# Reading a Minibinder Interface on an NAD(P)-Binding Protein

## The target and its site

The target is an NAD(P)-binding protein from the leotiomyceta, a large group of fungi; the chain shown may be only one domain of it. Proteins of this kind hold the cofactor NAD or NADP.

Target sequence: MQVLGSFFYAQLAAKQMTHQGDGGSIVMIASIAAHCAIPAQRVSIYGASKAAIKLLGKTLAVEMAPYNIRVNTLSPGFIRTQMSRQFSDIQDIFRSTPPLGRIGEREDLAMAVAYLLSKGASYTTGIDIAITGGLHNGRIDV

The site combines several surfaces. One helix offers a mostly nonpolar face, from Leu109 through Ala110, Met111, Val113 and Ala114 to Leu117, with the positively charged Arg106 near its start. A strand, Ser25 to Ile29, has backbone groups open to pairing. A second helix contributes Tyr9, Ala10 and Met17.

The binder is a minibinder of 64 residues.

Starting design: MSEYKKKLVKVVEKLLEIAFDGPFDGNKSPFSFYKIDNKTFKLEIYKDLFDDDILVIHFSEKDD

Predicted complex (target, then binder):
């Protein structure tokens, strides 16, 4: 059996949670490719990863709801990593392209992830939270 | 109440640090368990069609 992507592994992990009977919360975070930092295809990677993970999240949310398991996604924009710091030319693009005028940090994601994992999000399933500095709607420099 | 939420945020910050800049080498496993502040989390990293990582965080309210 050939595994072609993350969809099969995410379903397997969710199924393991149902087997344990605990219920819970699953947060899938797309497009952490920022630790790779070099690609001619940064924008297309962001778009494709966002679309794939959002579809997976919606599908799993419906399937897992009977087991008291919520499934949500988070779509980060450009996030600073140790690897991305090695490429100074790319850092200028990461800094100037998002509408909020800076690269994101891991801390920019933390509150949203904590919300989605917490009991405070008990009625929230099947959604995506974009944390991109506005990049998902446009760019300042074209 | 407020203390629980603060601890959860701190745990999430730690998990994100592990996922983005942690000691993971190039050989990532589909399943990894981490125990942070006496809570157990399951952190998984998958590859998408573009060979990028997708981070999956599983959390149960049940304590060990």
């Amino acid at each position: 059996m050939q595994v072609l992507g993350s969809f099969f592994y995410a379903q397997l992990a969710a199924k393991q949670m149902t087997h344990q009977g605990d219920g819970g919360s699953i947060v899938m975070i797309a497009s952490i490719a920022a630790h790779c930092a070099i690609p001619a295809q940064r924008v297309s990677i962001y778009g494709a990863s966002k679309a794939a993970i959002k579809l997976l999240g919606k599908t799993l949310a419906v399937e897992m709801a009977p087991y008291n398991i919520r499934v949500n996604t988070l779509s980060p924009g450009f996030i600073r990593t140790q690897m991305s710091r090695q490429f100074s030319d790319i850092q200028d693009i990461f800094r100037s392209t998002p509408p909020l005028g800076r690269i994101g940090e891991r801390e920019d994601l933390a509150m949203a992830v904590a919300y989605l994992l917490s009991k405070g999000a008990s009625y929230t399933t099947g959604i995506d939270i974009a944390i991109t500095g506005g990049l998902h709607n446009g760019r300042i420099d074209v | 109440m407020s203390e629980y939420k603060k601890k959860l945020v701190k745990v999430v910050e730690k998990l994100l640090e592990i996922a983005f800049d942690g000691p993971f080498d190039g050989n990532k496993s589909p399943f990894s368990f981490y125990k942070i502040d006496n809570k157990t989390f399951k952190l998984e990293i998958y590859k998408d069609l573009f060979d990028d990582d997708i981070l999956v965080i599983h959390f149960s309210e049940k304590d060990d």

In its modelled pose, the binder's first helix lies against the target's Leu109 to Ser118 stretch, and its last strand pairs with the target's Ser25 to Ile29 strand. Everything said here about binding is inferred by computation; none of it has been observed in an experiment. "The parent" means the best design so far, which at first is the starting design.

## Round 1: Leu16 to Val, Asp21 to Ala, Tyr46 to Asn, Val56 to Met

Q: In the parent, the binder's Leu16 packs on the target's Leu109 and Ala110. Asp21 forms a salt bridge with Arg106, and its side chain hydrogen-bonds to the backbone of Gln82. Tyr46 rests on Ser6 and Tyr9, and Val56 on Met28. What do the four edits do together?

A: They are expected to reduce affinity, so the parent stays. The model finds no pose it can trust, which leaves no new contacts to read. One plausible factor is that alanine has no charge to pair with Arg106, but the edits are not separated.

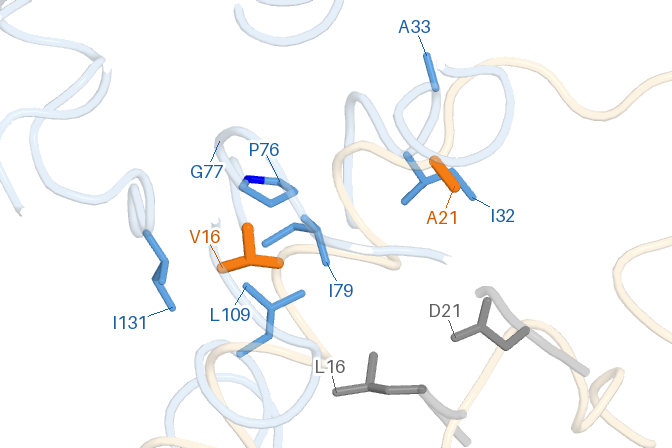
Close-up of Leu16 to Val and Asp21 to Ala, the variant laid onto the earlier design's pose, with the old side chains gray, the new ones orange and target residues blue, including Ile32, Ile79 and Leu109. Here and below, any dashes link polar atoms that lie close in one sampled model; a bond that most other predictions lack is treated as absent in the text.

## Round 2: Leu8 to Phe, Leu16 to Gln, Glu17 to Gln, Ile57 to Met

Q: The binder's Leu8 sits on the target's Ala114 and Ser118, and Leu16 on Leu109 and Ala110. Glu17 is merely near Arg106. Ile57, in the last strand, pairs backbone to backbone with Val27 and packs on Leu117. How does this set compare with the parent?

A: It is inferior by the score, and nothing is carried forward. Again the predicted placement is too uncertain to interpret. Glutamine at 16 probably suits the nonpolar Leu109 and Ala110 less well than leucine, though its share of the loss is unknown.

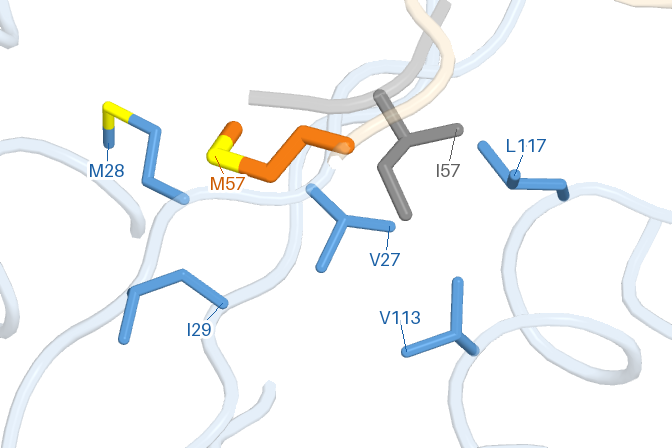
Close-up of Ile57 to Met, with the target's Val27, Met28, Ile29, Val113 and Leu117.

## Round 3: Glu13 to Asp, Leu49 to Pro, His58 to Ile, Ser60 to Lys

Q: The binder's Glu13 packs on the target's Ala110, and His58 on Met17 and Ile26. Ser60 only comes near Asp22 and Gly23, while Leu49 has no steady contact. Do these edits help?

A: Yes: the set is expected to enhance affinity, and all four edits enter the new parent. The pose shifts. Asp13 now forms a salt bridge with Arg106, and its backbone hydrogen-bonds to the same residue, although Glu107's like charge is close. Ile58 pairs with Val27 and packs on Leu117; Lys60 pairs with Ser25 and also reaches Leu117. Pro49 still touches nothing steadily. The new charge pairing at Arg106 may contribute, but the gain belongs to the group.

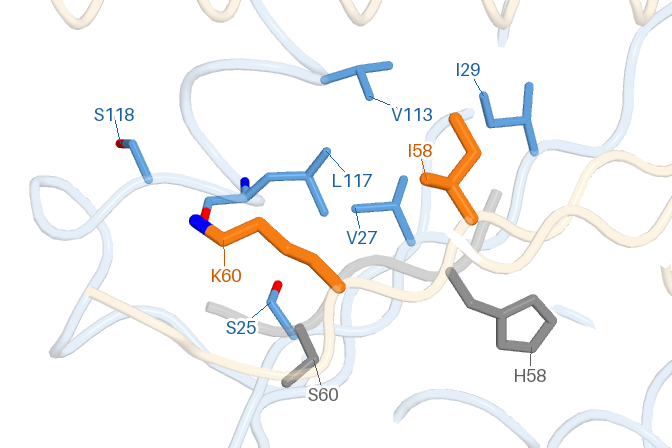
Close-up of His58 to Ile and Ser60 to Lys, the old binder laid onto the new pose, with the target's Ser25, Val27, Val113, Leu117 and Ser118 among the residues drawn.

## Round 4: Leu8 to Gln, Val9 to Ile, Glu17 to Tyr, Asp21 to Glu

Q: All four positions lie on the binder's helix. Leu8 packs on the target's Ala114 and Ser118, Val9 on Met111, and Glu17 on Arg106. Asp21's side chain hydrogen-bonds to the backbone of Gln82. What follows from changing them?

A: A large loss is predicted: the variant is far inferior by the score, and the parent is kept. No dependable pose emerges. Tyrosine at 17 gives up the negative charge beside Arg106, a possible cost, but the four effects cannot be told apart.

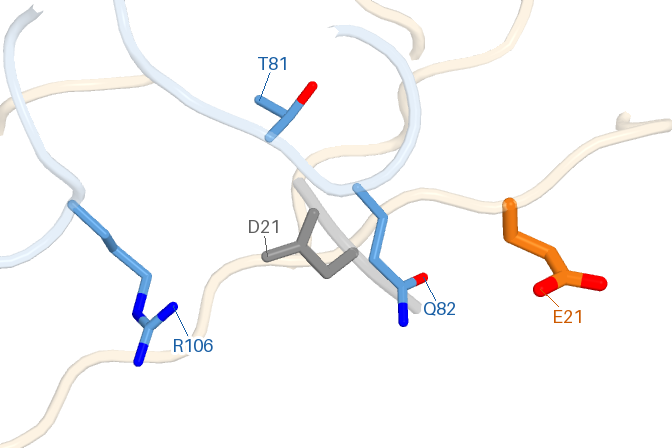
Close-up of Asp21 to Glu, the variant laid onto the earlier design's pose, with the target's Thr81, Gln82 and Arg106.

## Round 5: Asp21 to Gly, Asp53 to Ala, Phe59 to Asn

Q: The binder's Asp21 still holds the backbone of the target's Gln82. Asp53, in a loop, is just within reach of Ser31 and Ile32, and Phe59 packs on Ile26. Would smaller or more polar residues serve here?

A: Not according to the model, which expects the trio to reduce affinity by a wide margin; the parent remains. The pose is again unreliable. Asparagine is probably a poorer partner than phenylalanine for the nonpolar Ile26, though the other edits may matter as much.

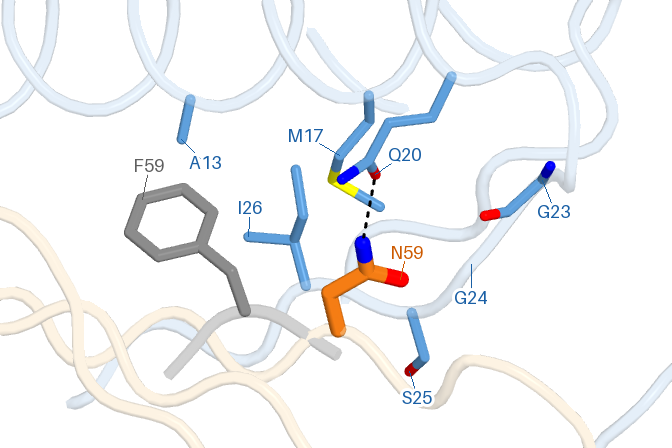
Close-up of Phe59 to Asn, with target residues including Met17, Gln20, Ser25 and Ile26.

## Round 6: Tyr46 to Phe, Asp52 to Leu, Leu55 to Lys, Glu61 to Asp

Q: The binder's Tyr46 lies loosely near the target's Gln2 and Ser6. Asp52 hydrogen-bonds to His35, Leu55 packs on Ser6, and Glu61 sits close to the like charge of Asp22. Is the edited design stronger?

A: It is inferior by the score, so none of the edits is kept. This time the pose can be read: Phe46 packs on Tyr9, Leu52 on the target's own Tyr46, and Lys55 on Ser31 while pairing with Ile29. Asp61 only nears Gly23 and Gly24. These contacts look no poorer than before, so they do not explain the loss.

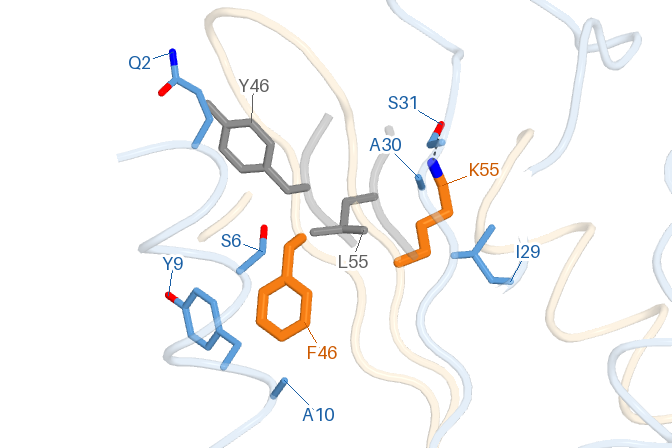
Close-up of Leu55 to Lys and Tyr46 to Phe, with the target's Ser6, Tyr9, Ile29 and Ser31 among the residues drawn.

## Round 7: Asp13 to Val, Lys62 to His, Asp63 to Ser

Q: The binder's Asp13 has its salt bridge and backbone hydrogen bond to the target's Arg106. Lys62 and Asp63, at the tail, only skirt Asp22 to Gly24 and Lys119 respectively. What does removing the charge at 13 do in this company?

A: The trio is expected to reduce affinity, and the parent stands. Val13 merely approaches Glu107 and Ala110, His62 has no steady contact, and Ser63 is only near Asp22. The pose also shifts, with Ile58 no longer pairing with Val27. Loss of the charge pair with Arg106 is a reasonable suspect, not a proven cause.

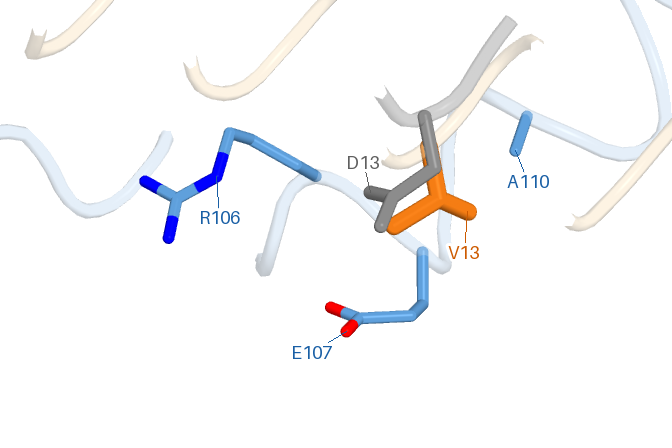
Close-up of Asp13 to Val, with the target's Arg106, Glu107 and Ala110.

## Round 8: Leu16 to Met, Phe20 to Leu, Pro30 to Phe, Ile58 to Glu

Q: The binder's Leu16 packs on the target's Arg106, Leu109 and Ala110, and Phe20 on Ser31 and Leu109. Ile58 pairs with Val27 and packs on Leu117, while Pro30 touches nothing steadily. Where does this set land?

A: Below the parent, which it fails to replace: it is inferior by the score. Met16 keeps only Leu109, Leu20 moves to Ile32, and Phe30 remains without contact. Glu58 loses its strand pairing and lies loosely near Ala13, Met17, Ser25 and Ile26. A charged side chain probably fits that largely nonpolar patch badly, yet the other edits could share the blame.

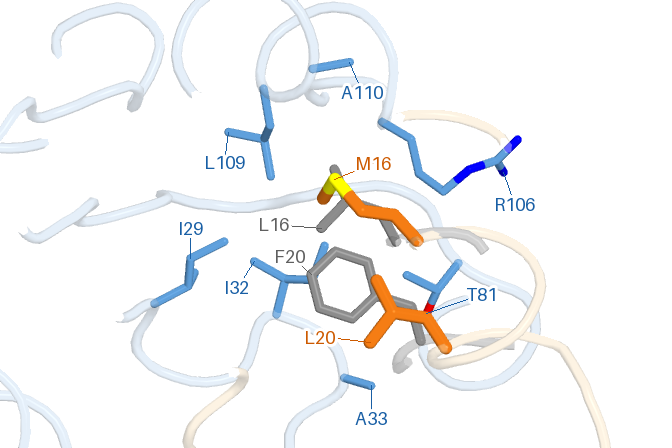
Close-up of Leu16 to Met and Phe20 to Leu, with the target's Ile32, Arg106, Leu109 and Ala110 among the residues drawn.

## Round 9: Tyr46 to Phe, Asp52 to Pro, Val56 to Thr, Phe59 to Met

Q: The binder's Tyr46 is loosely near the target's Gln2 and Ser6, and Asp52 hydrogen-bonds to His35. Val56 pairs with Ile29 and packs on it; Phe59 packs on Ile26. Does the set improve on the parent?

A: It does, being superior by the score, and all four edits are carried forward. Phe46 packs on Tyr9, and Met59 pairs with Ser25 and packs on Leu117. Pro52 has no steady contact, and Thr56 only nears Ile26 to Met28. The shifted pose costs Ile58 its pairing with Val27. Nonpolar contact between Met59 and Leu117 may help, but no single edit can claim the gain.

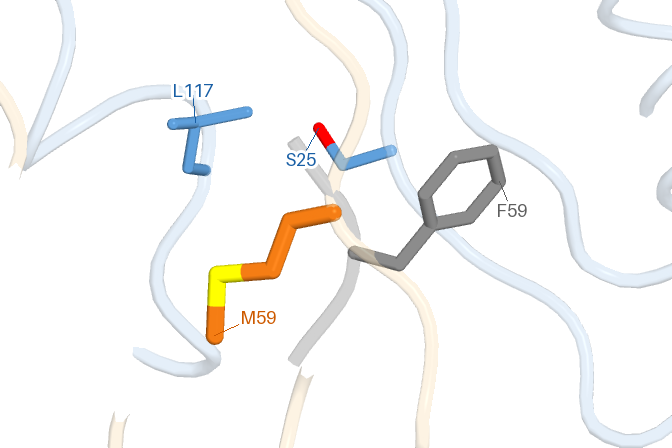
Close-up of Phe59 to Met, the old binder laid onto the new pose, with the target's Ser25 and Leu117.

## Round 10: Lys10 to Arg, Leu15 to Met, Phe24 to Leu, Ile57 to Phe

Q: Only one of these binder positions touches the target: Ile57 pairs with Val27 and packs on Leu117. Lys10, Leu15 and Phe24 have no steady contact. What is the effect?

A: The set is expected to reduce affinity, and the parent is unchanged. Phe57 keeps the pairing and gains Ile29 and Val113, yet contacts vanish nearby: Val9 leaves Ala110, Ile54 leaves Ser6, and Ile58 leaves Ile26. Perhaps the larger ring crowds its surroundings. The three other positions remain without contact.

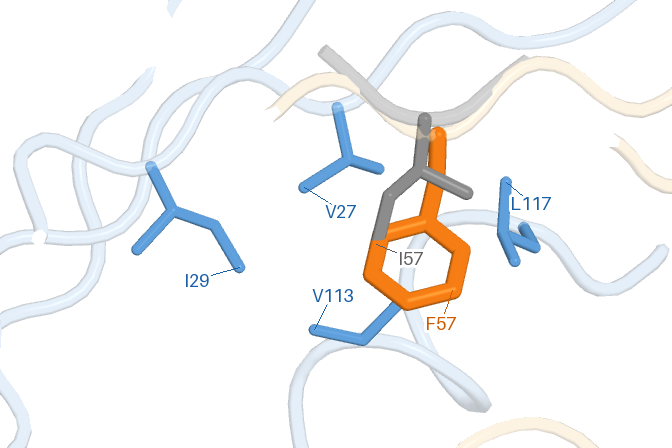
Close-up of Ile57 to Phe, with the target's Val27, Ile29, Val113 and Leu117.

## Round 11: Leu16 to Gly, Glu17 to Gln, Leu55 to Val

Q: The binder's Leu16 covers the target's Arg106, Leu109 and Ala110, with Glu17 also on Arg106. Leu55 pairs with Ile29 and packs on Ile32. Can the interface spare this bulk and charge?

A: The prediction is a severe drop, far inferior by the score, and the parent stays. No pose is secure enough to describe. Glycine has no side chain with which to cover Leu109 and Ala110, a likely though unisolated contributor.

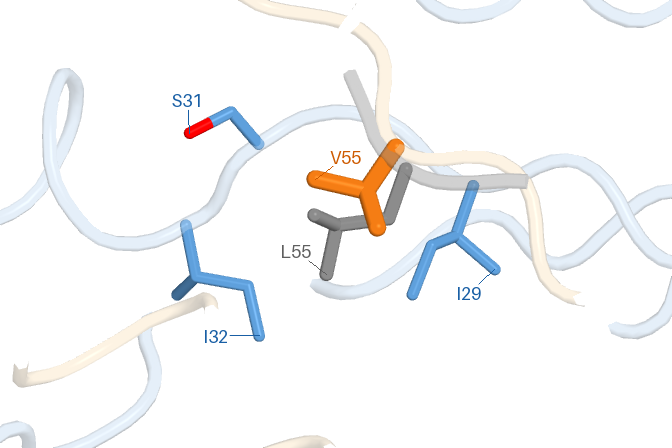
Close-up of Leu55 to Val, with the target's Ile29, Ser31 and Ile32.

## Round 12: Glu17 to Lys, Phe20 to Leu, Phe50 to Val, Ile57 to Leu

Q: The binder's Glu17 packs on the target's Arg106; Phe20 on Ile32, Thr81, Arg106 and Leu109; Phe50 on Gly5. Ile57 pairs with Val27 and packs on Leu117. How do the edits fare?

A: They leave the predicted affinity about level with the parent, which is retained. Lys17 still packs on Arg106, Leu20 gives up Leu109, and Val50 adds Ser6. Leu57 keeps its pairing but exchanges Leu117 for Ile29 and Val113. Small gains and losses may cancel.

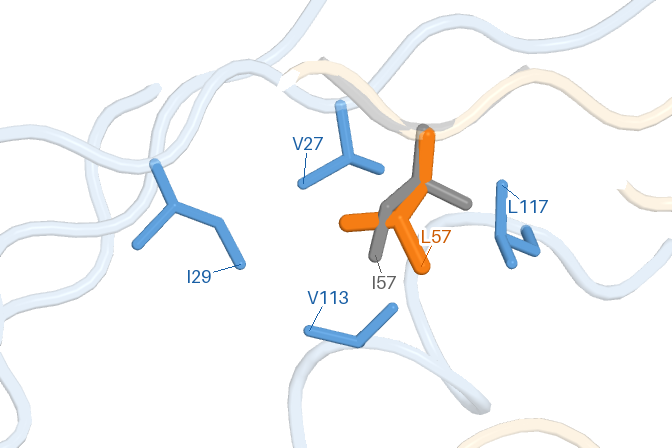
Close-up of Ile57 to Leu, with the target's Val27, Ile29, Val113 and Leu117.

## Round 13: Lys5 to Met, Ile54 to Thr

Q: The binder's Lys5, near the start of the helix, has no steady contact. Ile54, in a loop, packs on the target's Ser6 and Ile53. What changes with this pair?

A: The pair is superior by the score, and both edits join the parent. Met5 now packs on Ala114 and Ser118, whereas Thr54 is only loosely near Ser6, Ile29, Ser31 and Ile53. Methionine's nonpolar side chain suits Ala114, a likely source of some of the gain, though Thr54 is not tested alone.

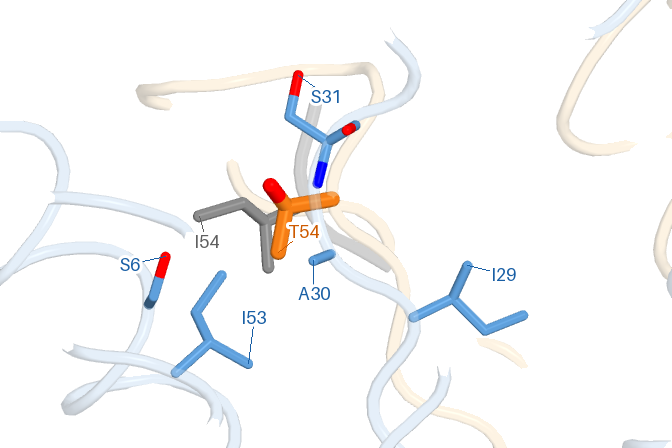
Close-up of Ile54 to Thr, with the target's Ser6, Ile29, Ser31 and Ile53 among the residues drawn.

## Round 14: Val9 to Ile, Val11 to Ile, Phe24 to Leu, Ile57 to Leu

Q: The binder's Val9 packs on the target's Met111 and Ala114, and Ile57 pairs with Val27 and packs on Leu117. Val11 and Phe24 make no steady contact. Better or worse?

A: The set is expected to enhance affinity, and all four edits are adopted. Ile9 keeps the same partners, and Ile11 and Leu24 still have none. Leu57 keeps its pairing and Leu117 while adding Ile29 and Val113. That wider nonpolar contact may help, but the edits arrive together.

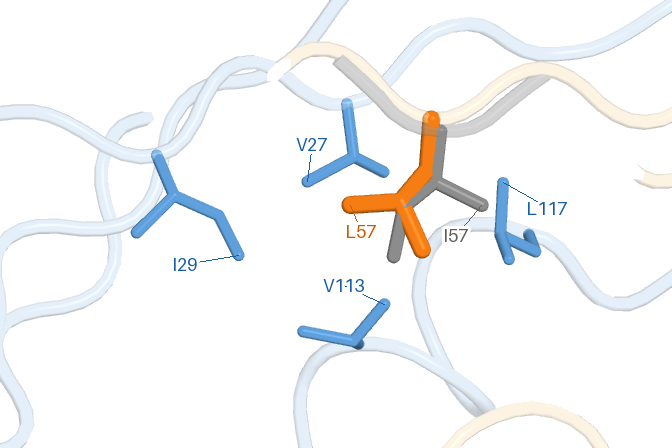
Close-up of Ile57 to Leu, with the target's Val27, Ile29, Val113 and Leu117.

## Round 15: Leu43 to Val, Phe46 to Arg, Leu57 to Val

Q: The binder's Leu43 and Phe46 have no steady contact in this parent. Leu57 pairs with the target's Val27 and packs on Ile29, Val113 and Leu117. What do the replacements bring?

A: They are superior by the score and become part of the parent. Arg46 packs on Tyr9, and Val43 comes near Leu117. Val57 keeps everything but Ile29. Elsewhere, Asp37 forms a salt bridge with Lys119, while Tyr4 loses its contacts with Ser118 and Lys119. The added charge pair may help, but the source of the gain is unresolved.

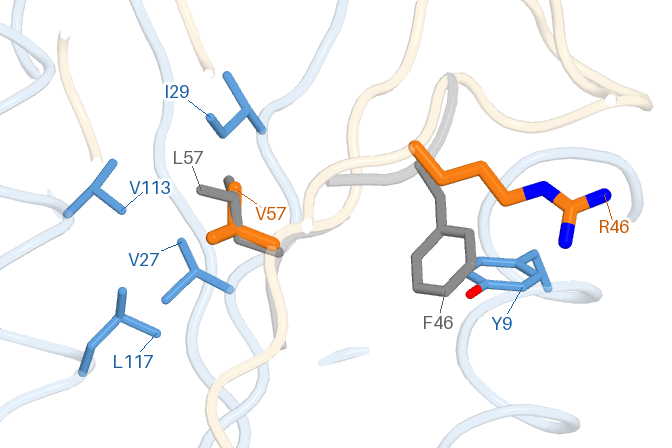
Close-up of Leu57 to Val and Phe46 to Arg, with the target's Tyr9, Val27, Ile29, Val113 and Leu117.

## Round 16: Arg46 to Val, Thr56 to Met

Q: The binder's Arg46 and Thr56 both pack on the target's Tyr9. Do two nonpolar residues do better there?

A: The pair is expected to reduce affinity, so neither edit is kept. Val46 still packs on Tyr9, and Met56 adds Ala10. The visible losses lie elsewhere: Asp53 stops pairing with Ser31 and Ile32, and Leu55 leaves Ile32. The contacts do not show why these edits would cause that.

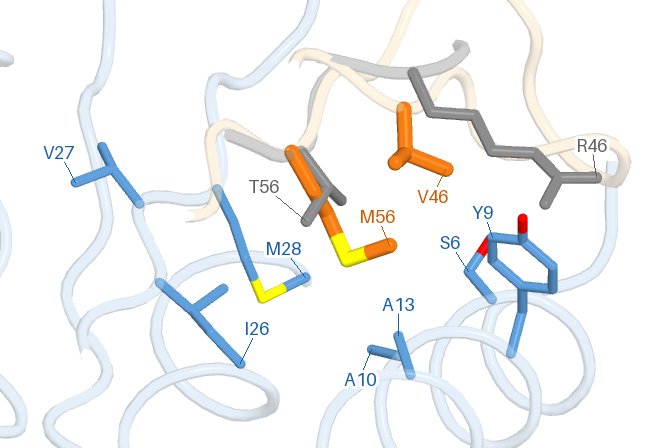
Close-up of Thr56 to Met and Arg46 to Val, with the target's Ser6, Tyr9, Ala10 and Met28 among the residues drawn.

## Round 17: Val12 to Pro, Arg46 to Thr, Val57 to Ile, Ile58 to His

Q: The binder's Val12, mid-helix, packs on the target's Ala110, Val113 and Ala114. Arg46 lies on Tyr9, and Val57 pairs with Val27 and packs on Val113 and Leu117. Ile58 packs on Tyr9 and Met17. What is the verdict?

A: Far inferior by the score; the parent holds. The model gives no credible pose. Proline tends to disrupt a helix, so Val12 to Pro is a strong suspect, though not an isolated one.

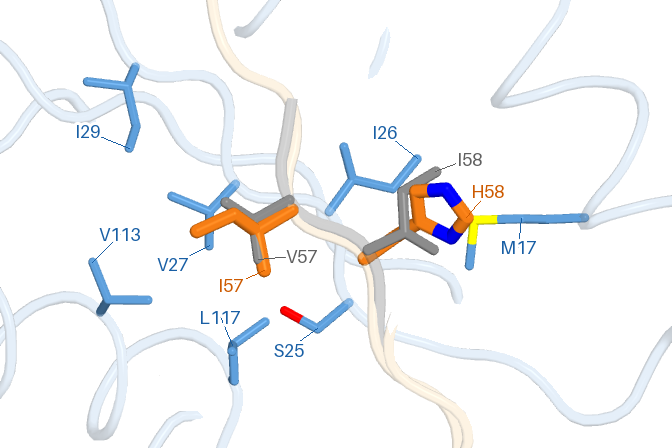
Close-up of Val57 to Ile and Ile58 to His, with the target's Met17, Val27, Val113 and Leu117 among the residues drawn.

## Round 18: Pro49 to Gly, Leu55 to Phe

Q: The binder's Pro49 packs on the target's Tyr9. Leu55 pairs with Ile29 and packs on Ile32. Does this pair of edits gain anything?

A: It is expected to reduce affinity, and the parent is kept. Gly49 only grazes Tyr9, and Phe55 keeps its pairing but loses Ile32. The pose shifts, and Thr56 leaves Tyr9 too. Glycine's lack of a side chain probably weakens the cover over Tyr9.

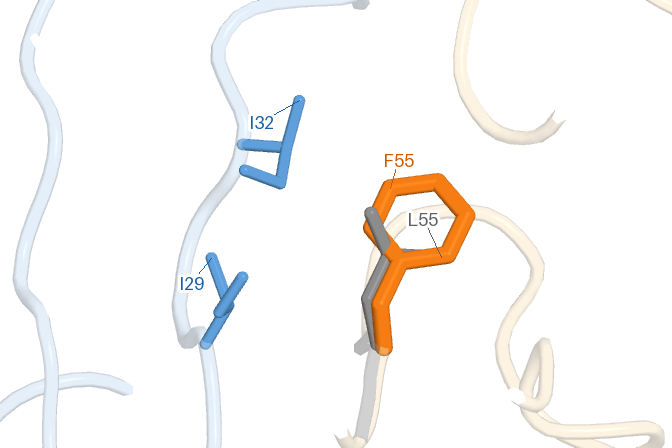
Close-up of Leu55 to Phe, with the target's Ile29 and Ile32.

## The best design

The best design is the one formed in round 15, predicted to be far better than the starting design.

Final design: MSEYMKKLIKIVDKLLEIAFDGPLDGNKSPFSFYKIDNKTFKVEIRKDPFDPDTLTVIMKEKDD

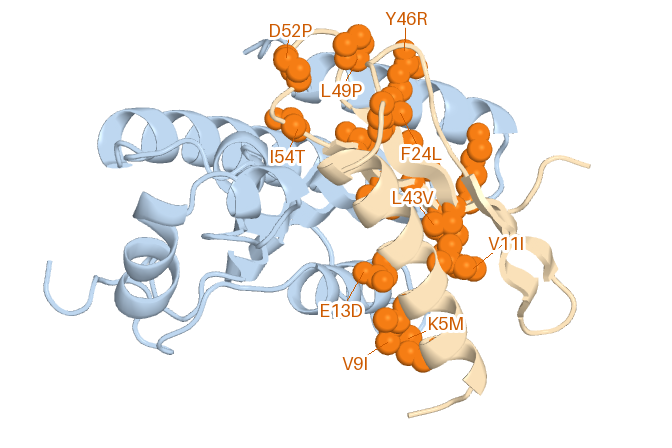
The whole final complex, target pale blue and binder pale orange, with the side chains that differ from the start as orange spheres.

## What this target wants from a binder

The predictions favor a nonpolar helix face against the target's Leu109 to Ser118 stretch, carried by Met5, Leu8, Ile9, Val12 and Leu16. Every replacement tried at Leu8 and Leu16 falls in a losing round, always with other edits. Proline within this helix is best avoided.

Around Arg106, negative charge looks useful. Asp13 arrives in a winning set, and its change to valine falls in a losing one. Asp21, which holds the backbone of Gln82, is replaced only in losing rounds. Position 17 is less clear, since lysine there belongs to a set that breaks even.

Along the target's strand, the predictions favor backbone pairing plus nonpolar side chains of moderate size. Leu55 loses in company with lysine, valine or phenylalanine. Position 57 accepts isoleucine, leucine or valine in successful designs, while methionine and phenylalanine appear only in losing sets. Ile58 and Met59 look preferable to the polar or charged residues tried in their place.

Tyr9 is best kept covered. Arg46, Pro49 and Thr56 do so in the final design, but contact alone is not enough: Val46 also touches Tyr9 in a losing round. Because nearly all these edits came in groups, each preference is a lead to test singly, not a settled rule.